# Reading an antibody interface on an EthD domain-containing protein

The surface covered by the binder lay where a helical stretch of the target, a bacterial EthD domain-containing protein, met neighbouring strands. The helices presented charged and polar side chains interspersed with alanines, while the strand residues were mostly hydrophobic. The binder was an antibody Fv with a heavy and a light chain.

Target sequence: MYRLIVCYGHPDSRTAFDQYYHSTHRPLADKIPGVRQWHAGKCTTPDGSKPPYYLVAELVFDSKHAMEAGLASPEGQAAAADIDNFATGGVTMLITDDWTTADSRESR

Starting design: VH: EVTLKESGPALVKPTQTLTLTCTFSGFGTLTNMVLYGWIRQPPGKALEWLANIYWNDDKYYNPSLKNRLTISKDTSKNQVVLTMTNMDPVDTATYYCARHGIFWQNVWGQGTMVTVSS VL: DIQMTQSPSSLSASVGDRVTITCLASEDIDNDLAWYQQKPGKAPKLLIYAADLLESGVPSRFSGSGSGTDYTLTISSLQPEDFATYYCQQYDSSRWTFGGGTKVEIK

The two are predicted to dock like this:
């Protein structure tokens, strides 16, 4: 499984970020072809210190090619372009390739 | 939309150091996972890759030119800079900068012709 | 380094012909392959990336195929504006390499 990890920095307004993300951004991202699972959650740290990111999202694809095709699609480009409308704290993207395919197929 | 413009001297004497600057504009908050590269093309010949620099400042060089090349960036000026030492007439070429974005779209500058002669 | 062997180095074809250009990589590049079109005096233009994904605004007569070490660019019906030199590029490595180019001449 290939995963696109989207790390959002701390926004100017948490309320504005949360509202826009749920009402507008998530519906756009749900249209991206080839996404098997979508996960998102707000960040904390084990010691309660301020995390380096506000929210981390994860898009799961079957393969590298599926991820590239999904991101290249009109829907993928629209979702990426929409990030500038709410991500006032910036965004960092990472790609991970699961170490084992058996583990990456299991819902936990 | 991203645009790129190469600048530098059109004429360099043998043994001198070439400094080329790539100035870019028209980028948003998605600046991570972007790389900039330099490519050259001698007249009538194929494209030759020179160097890459990533957003995280990782740098990679053409092994045949490694000890002659230095790539750097200045994000406050939206610039990527290539230096190439000990220029020789065989280094006469059009030099391009290029950007590889997170959706695999490459944007190329128009290129700048550099002639190396006495 | 990953070596890219592009063939043919040149070809002549008529408008309407199907044209194929090949690139062979010295090792598996996992479909990290781009195709460029370059016209005289111009910078290269991206046509295809990820071996088979068409860049936005590129005519559908251009297509890419292949996997592993063997890759092909196809122009299904050659047009007068397709007179150009074509290059493949691998980007599987952080050190890019280009094929030697294919000059396409229209009869």
């Amino acid at each position: 499984m290939y995963r696109l990890i989207v790390c959002y920095g701390h926004p100017d307004s948490r309320t504005a970020f949360d509202q826009y993300y749920h009402s507008t951004h998530r519906p756009l991202a749900d249209k991206i072809p080839g996404v098997r699972q979508w996960h998102a959650g707000k960040c904390t740290t084990p010691d309660g210190s301020k995390p380096p990111y506000y929210l981390v999202a994860e898009l799961v694809f079957d393969s590298k090619h599926a991820m590239e095709a999904g991101l290249a699609s009109p829907e993928g480009q629209a979702a990426a372009a929409d990030i500038d409308n709410f991500a006032t704290g910036g965004v960092t993207m990472l790609i991970t390739d699961d170490w084992t395919t058996a583990d990456s197929r299991e819902s936990r | 939309e991203v645009t790129l413009k190469e600048s530098g001297p059109a004429l360099v004497k043998p043994t001198q150091t070439l400094t080329l600057t790539c100035t870019f504009s028209g980028f948003g908050t998605l600046t991570n996972m972007v790389l900039y590269g330099w490519i050259r093309q001698p007249p009538g010949k194929a494209l030759e890759w020179l160097a890459n620099i990533y957003w995280n400042d990782d740098k990679y060089y053409n092994p045949s030119l490694k000890n002659r090349l230095t790539i750097s960036k200045d994000t406050s000026k939206n610039q990527v800079v290539l230096t190439m030492t000990n220029m020789d007439p065989v280094d006469t070429a059009t030099y391009y900068c290029a950007r590889h974005g997170i959706f695999w779209q490459n944007v190329w500058g128009q290129g700048t012709m550099v002639t190396v002669s006495s | 380094d990953i070596q890219m062997t592009q063939s043919p180095s040149s070809l002549s074809a008529s408008v309407g012909d199907r044209v194929t250009i090949t690139c062979l990589a010295s090792e598996d590049i996992d479909n990290d392959l781009a195709w460029y079109q370059q016209k005289p005096g111009k910078a290269p233009k991206l046509l295809i990336y990820a071996a088979d994904l068409l860049e936005s605004g590129v005519p559908s007569r251009f297509s890419g195929s292949g996997s592993g070490t063997d890759y092909t660019l196809t122009i299904s019906s050659l047009q007068p504006e397709d007179f150009a030199t074509y290059y493949c590029q691998q980007y599987d490595s952080s050190r890019w390499t280009f094929g030697g180019g294919t000059k396409v001449e229209i009869k």

Every structure and outcome here was a model's prediction, untested by experiment. Each step mutated the template, meaning the best design up to that point. Binder residues are marked heavy or light, and numbering is sequential along each chain rather than by an antibody scheme.

## 1. Heavy M33L + light D52S

The call for heavy M33L + light D52S was that predicted binding went down. A branched leucine replaced a flexible methionine in CDR-H1, and CDR-L2 lost a negative charge. Neither the start nor the variant could be placed reliably on the target, so contacts offered no explanation. The start remained the template.

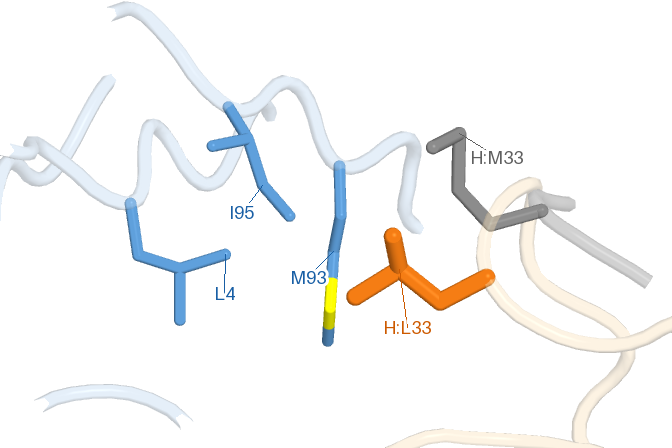
Heavy M33L, with the old side chain gray, the new one orange, and target Leu4, Met93 and Ile95 blue. These views use one predicted model apiece and draw its polar contacts as dashes; only those that persist from model to model count as bonds in the text.

## 2. Heavy L30I + light L53W

In terms of predicted binding, heavy L30I + light L53W fell behind the template and was dropped. Isoleucine moved a branch point closer to the CDR-H1 backbone, while tryptophan added considerable bulk to CDR-L2. With the binding geometry still uncertain, neither could be singled out.

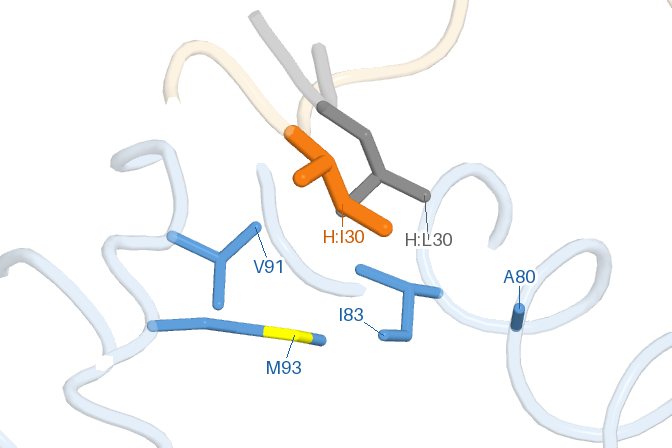
Heavy L30I beside target Ala80, Ile83, Val91 and Met93.

## 3. Heavy M33Y + light A50T

Following heavy M33Y + light A50T, the modelled complex was about equally stable, and the template stayed. The pair put an aromatic ring in CDR-H1 and a small, branched polar residue in CDR-L2, without settling the antibody's placement. Both may have been tolerated, or their effects may have cancelled.

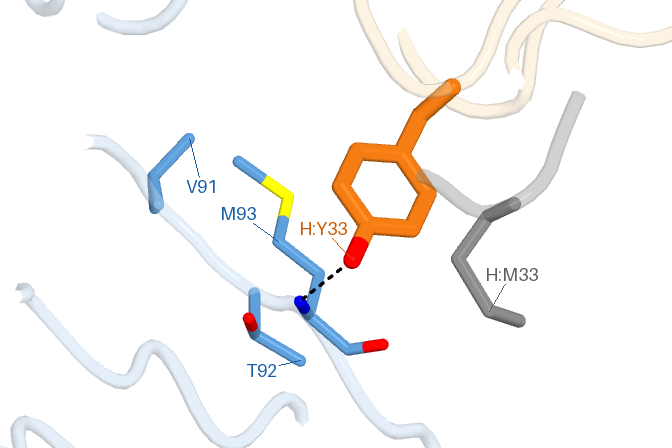
Heavy M33Y beside target Val91, Thr92 and Met93.

## 4. Heavy F103R

For heavy F103R, the prediction was weaker binding, so phenylalanine stayed. A hydrophobic ring in CDR-H3 had become a long, positively charged side chain. There were no dependable contacts to compare, but this lone substitution suggested that the position preferred a nonpolar group.

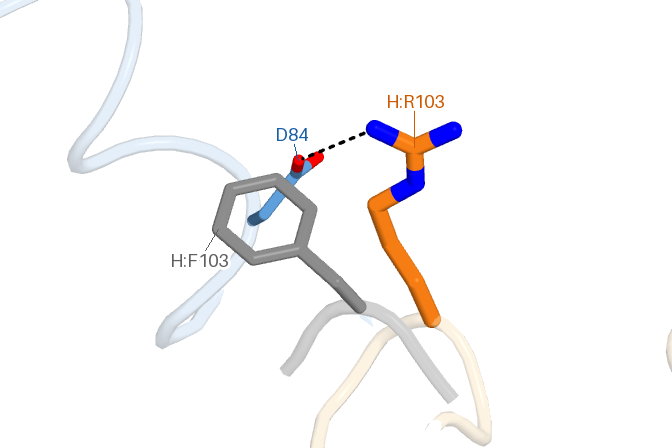
Heavy F103R with target Asp84, the old binder laid onto the new pose.

## 5. Light D32N + L53W

In computed binding, light D32N + L53W was a setback and was discarded. Asparagine kept the shape of the CDR-L1 aspartate but removed its charge. Both pairs containing light Trp53 had now lost ground, casting suspicion on its bulk, although it was never tested alone and neither pair gave a trustworthy pose.

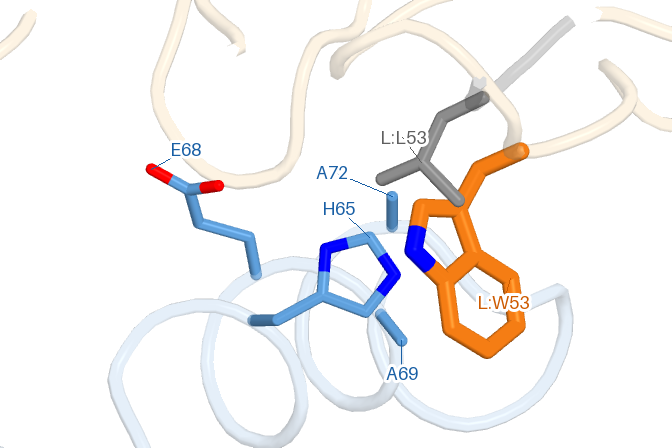
Light L53W beside target His65, Glu68, Ala69 and Ala72.

## 6. Heavy Y36F

After heavy Y36F, the complex was predicted to be more stable, and this variant became the template. Only a hydroxyl had been removed from CDR-H1, yet the antibody now took up a well-defined position. Heavy Phe36 made no consistent contact with the target, so the effect was presumably indirect, perhaps through packing beneath the loops.

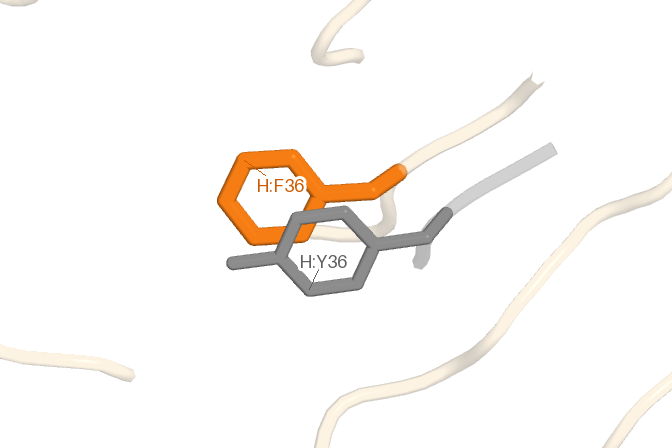
Heavy Y36F, with no target residue close enough to be drawn.

## 7. Light D32W

The call for light D32W was a steep fall in predicted binding, and it was rejected. Light Asp32 had formed a salt bridge with target Lys64, despite lying near the like charge of target Glu68. With tryptophan, the pose became unreliable. Any relief from repulsion was apparently outweighed by losing the charge pair, adding bulk, or both.

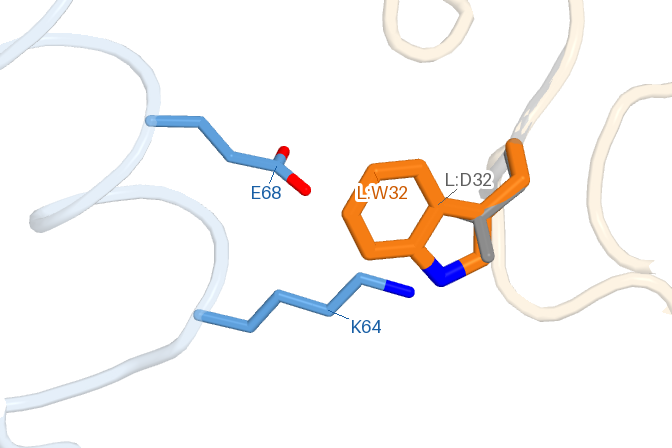
Light D32W beside target Lys64 and Glu68.

## 8. Heavy F103E

In modelled binding, heavy F103E fell far behind the template. Heavy Phe103 had nestled against target Leu4, Leu71, Ala80 and Met93, spanning helix and strands, and made a backbone hydrogen bond to target Gln77. Glutamate left the antibody without a clear placement. Charges of both signs had now fared poorly here, consistent with the cost of stripping water from a charged group in a hydrophobic patch. Phenylalanine was kept.

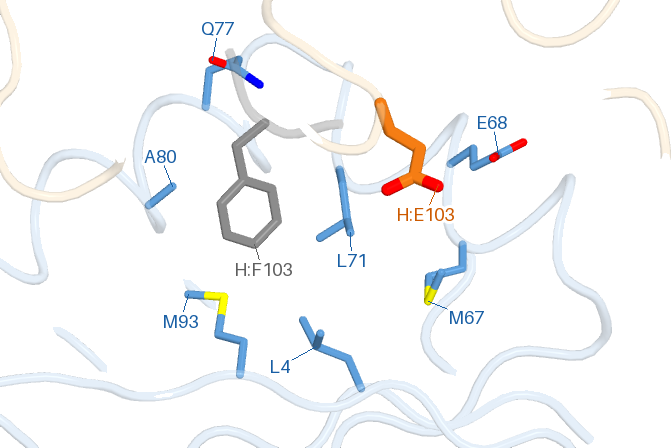
Heavy F103E laid onto the earlier design's pose, among target residues including Leu4, Leu71, Gln77, Ala80 and Met93.

## 9. Light D52Y

Following light D52Y, the computed complex was less stable, and the template stood. Light Asp52 had rested against target His65 and hydrogen-bonded to it, whereas the tyrosine variant had no dependable pose. The ring may have been too large for the site, though this step could not separate size from the lost bond.

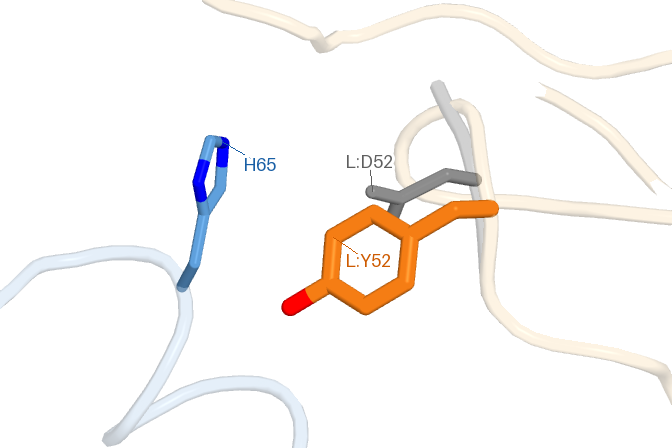
Light D52Y beside target His65.

## 10. Heavy F27R + light D30Y

For heavy F27R + light D30Y, predicted binding was sharply down, and neither mutation was kept. Light Asp30 in CDR-L1 had supplied another salt bridge to target Lys64, which neutral tyrosine could not replace. Heavy Phe27 had no regular target contact but may have supported CDR-H1. Either change could have caused the resulting uncertainty in the pose.

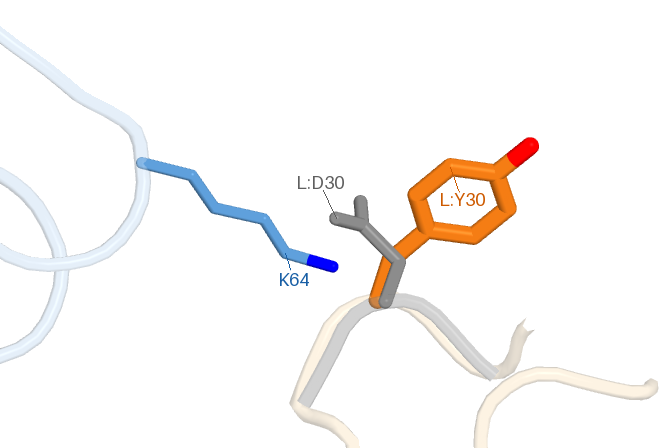
Light D30Y beside target Lys64.

## 11. Light D92Y

In terms of expected binding, light D92Y was neither a gain nor a loss, so the template was unchanged. Neither aspartate nor tyrosine engaged the target consistently at this CDR-L3 position, which probably explained why such a large chemical change mattered so little.

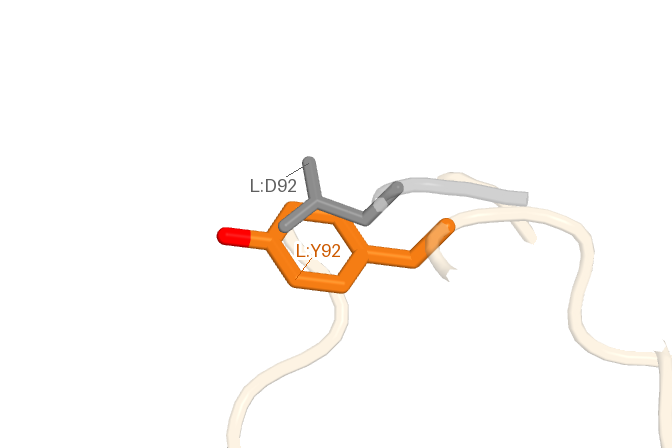
Light D92Y, with no target residue near enough to show.

## 12. Heavy V34G + W104K

With heavy V34G + W104K, the modelled complex became more stable, and both mutations entered the template. In CDR-H3, heavy Trp104 had lacked a lasting contact, whereas lysine lay against target Gln77. Heavy position 34 had no steady partner on the target before or after, but glycine may have given CDR-H1 more room or backbone freedom. The gain could not be assigned to either alone.

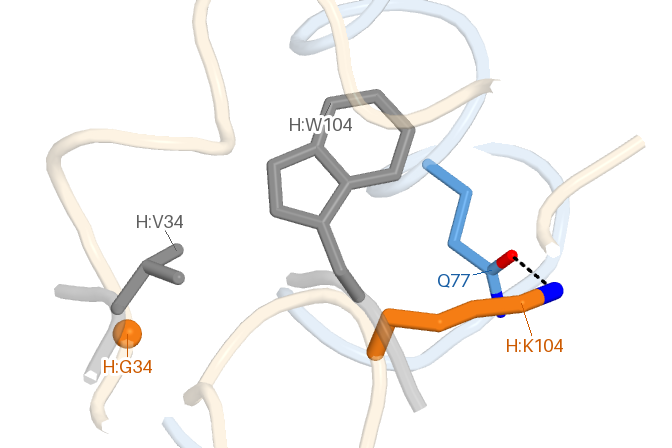
Heavy V34G + W104K with target Gln77.

## 13. Heavy G28R + light Y49D

The call for heavy G28R + light Y49D was a large drop in predicted binding, and the pair was discarded. Light Tyr49, a framework residue, had leaned on target Ala72, a nonpolar contact that aspartate lost. Heavy position 28 in CDR-H1 only grazed target Asp84, whether glycine or arginine.

The antibody also shifted. Heavy Thr29 lost its backbone hydrogen bond to target Asp84, heavy Leu30 left target Ala80, and heavy Ile102 traded target Leu71 for Met93. Heavy Lys104 gained contact with target Glu68, but the new packing apparently did not compensate.

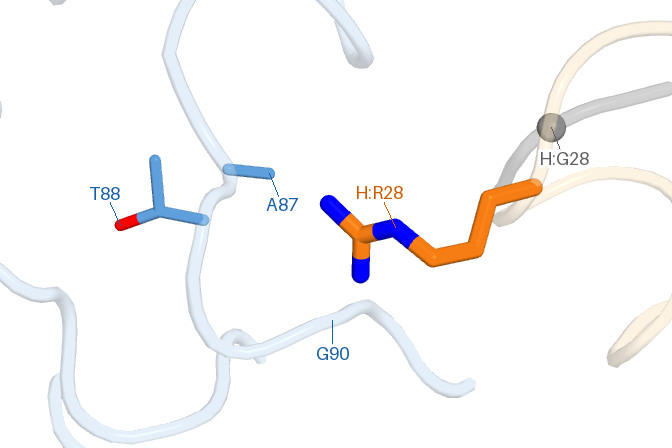
Heavy G28R with target Ala87, Thr88 and Gly90, the old binder laid onto the new pose.

## 14. Heavy F36Y

In predicted binding, heavy F36Y improved on the template and was carried forward. This reversed step 6, and contacts did not explain it, since neither ring consistently reached the target. The template had meanwhile acquired heavy Gly34 and Lys104, so the hydroxyl's value may have depended on its surroundings.

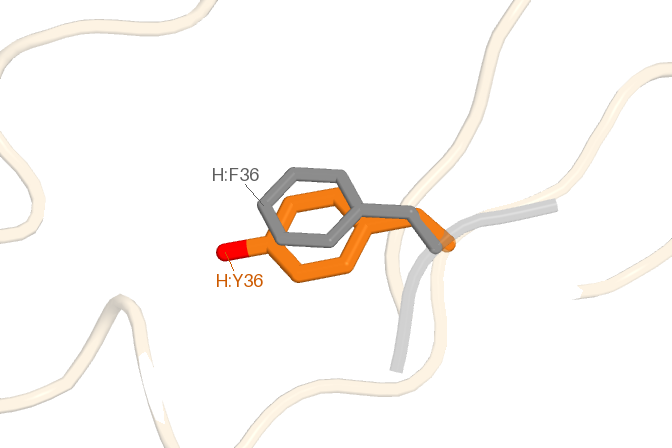
Heavy F36Y, with no target residue within drawing range.

## 15. Heavy K104W + N106F

Following heavy K104W + N106F, the complex was predicted to be far more stable, and the variant became the template. Heavy Lys104 had touched and hydrogen-bonded to target Gln77. Tryptophan instead spread across target Gln77, Ala80 and Ala81, where the small alanines plausibly left a shelf for a broad ring. Heavy Phe103 gained a backbone hydrogen bond to target Gln77, while heavy Ile102 lost contact with target Glu68.

Heavy position 106, also in CDR-H3, had no persistent target contact in either form. Still, tryptophan had not engaged this way before step 12, so heavy Phe106 or the altered CDR-H1 may have helped position it.

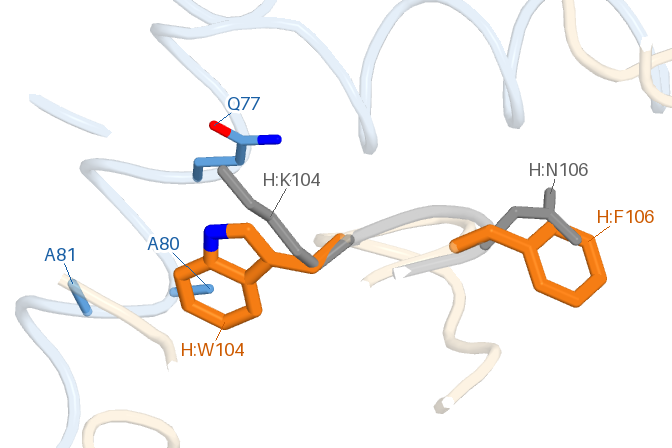
Heavy K104W + N106F with target Gln77, Ala80 and Ala81.

## 16. Heavy T29V

For heavy T29V, the prediction was much weaker binding, and threonine stayed. Valine has nearly the same shape, with a methyl replacing the hydroxyl. It kept the backbone hydrogen bond to target Asp84 and pressed against target Asp84 and Val91, but the side-chain hydrogen bond disappeared.

Elsewhere, heavy Trp104 exchanged target Gln77 and Ala80 for Glu68 and Leu71, and heavy Ile102 picked up target Met93. The CDR-H1 hydroxyl therefore seemed to help hold the wider interface in register.

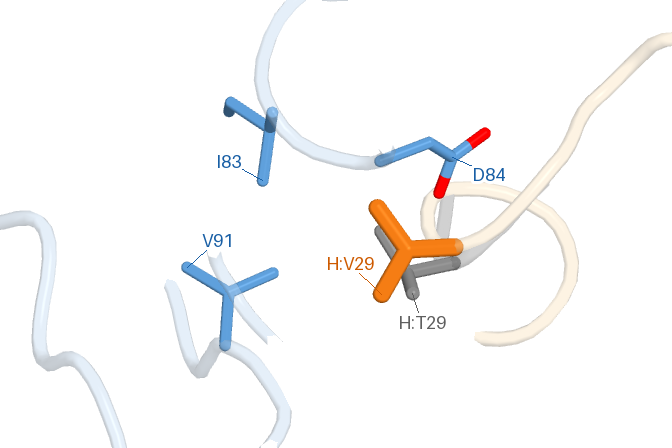
Heavy T29V beside target Ile83, Asp84 and Val91.

## 17. Light D52S

In computed binding, light D52S was roughly level with the template and was not adopted. Aspartate had hydrogen-bonded to target His65, which serine merely brushed. That bond thus looked dispensable, making bulk the likelier problem in step 9 and heavy M33L the likelier one in step 1, although those templates differed.

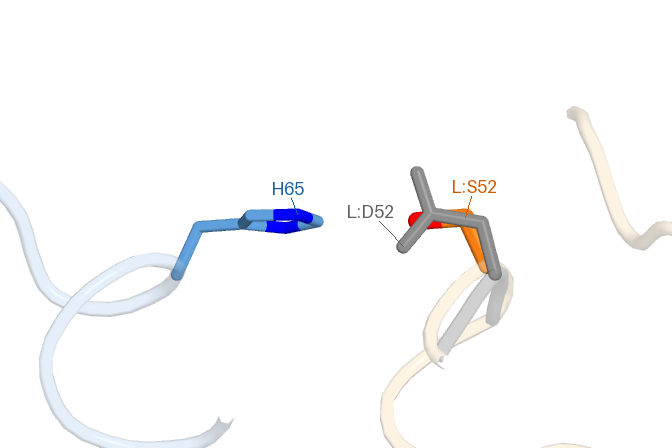
Light D52S beside target His65.

## The best design and what the target favored

The best design came from step 15, with predicted binding far better than the start's.

Final design: VH: EVTLKESGPALVKPTQTLTLTCTFSGFGTLTNMGLYGWIRQPPGKALEWLANIYWNDDKYYNPSLKNRLTISKDTSKNQVVLTMTNMDPVDTATYYCARHGIFWQFVWGQGTMVTVSS VL: DIQMTQSPSSLSASVGDRVTITCLASEDIDNDLAWYQQKPGKAPKLLIYAADLLESGVPSRFSGSGSGTDYTLTISSLQPEDFATYYCQQYDSSRWTFGGGTKVEIK

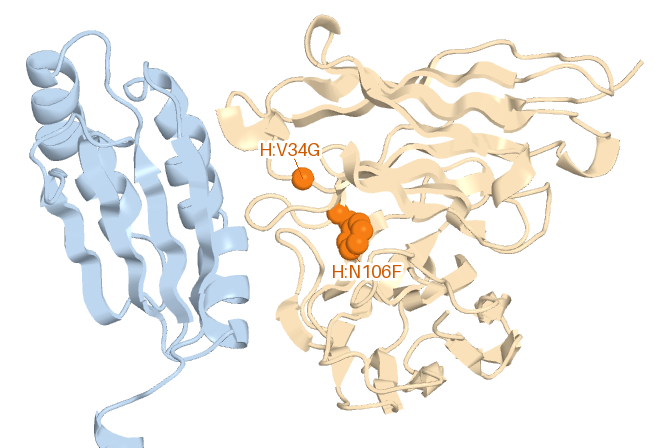
The final complex, with the target pale blue, the binder pale orange and the changes from the start, heavy V34G + N106F, as orange spheres.

Because heavy positions 36 and 104 reverted, the net change was only heavy V34G + N106F. Neither residue steadily contacted the target, suggesting that together they helped arrange binding residues already present.

At the centre, the predictions favored a hydrophobic CDR-H3: heavy Ile102 against target Leu71, aromatic heavy Phe103 across target Leu71, Gly76, Ala80 and Met93, and broad heavy Trp104 over target Gln77, Ala80 and Ala81. Heavy Leu30 extended this nonpolar surface at target Ala80, as did heavy Met33 along target Val91, Thr92 and Met93. Light Tyr49 covered target Ala72, and light Leu53 lay against target His65, Glu68 and Ala69.

Around that packing, they favored a hydroxyl at heavy position 29 for target Asp84, and acidic residues at light positions 30 and 32 for target Lys64. A small polar residue sufficed at light position 52, facing target His65.

The predictions argued against charge at heavy position 103, loss of the heavy Thr29 hydroxyl, and large rings at light positions 32 and 52. On the weaker evidence of paired mutations, they also discouraged large rings at light positions 30 and 53 and an acid in place of light Tyr49.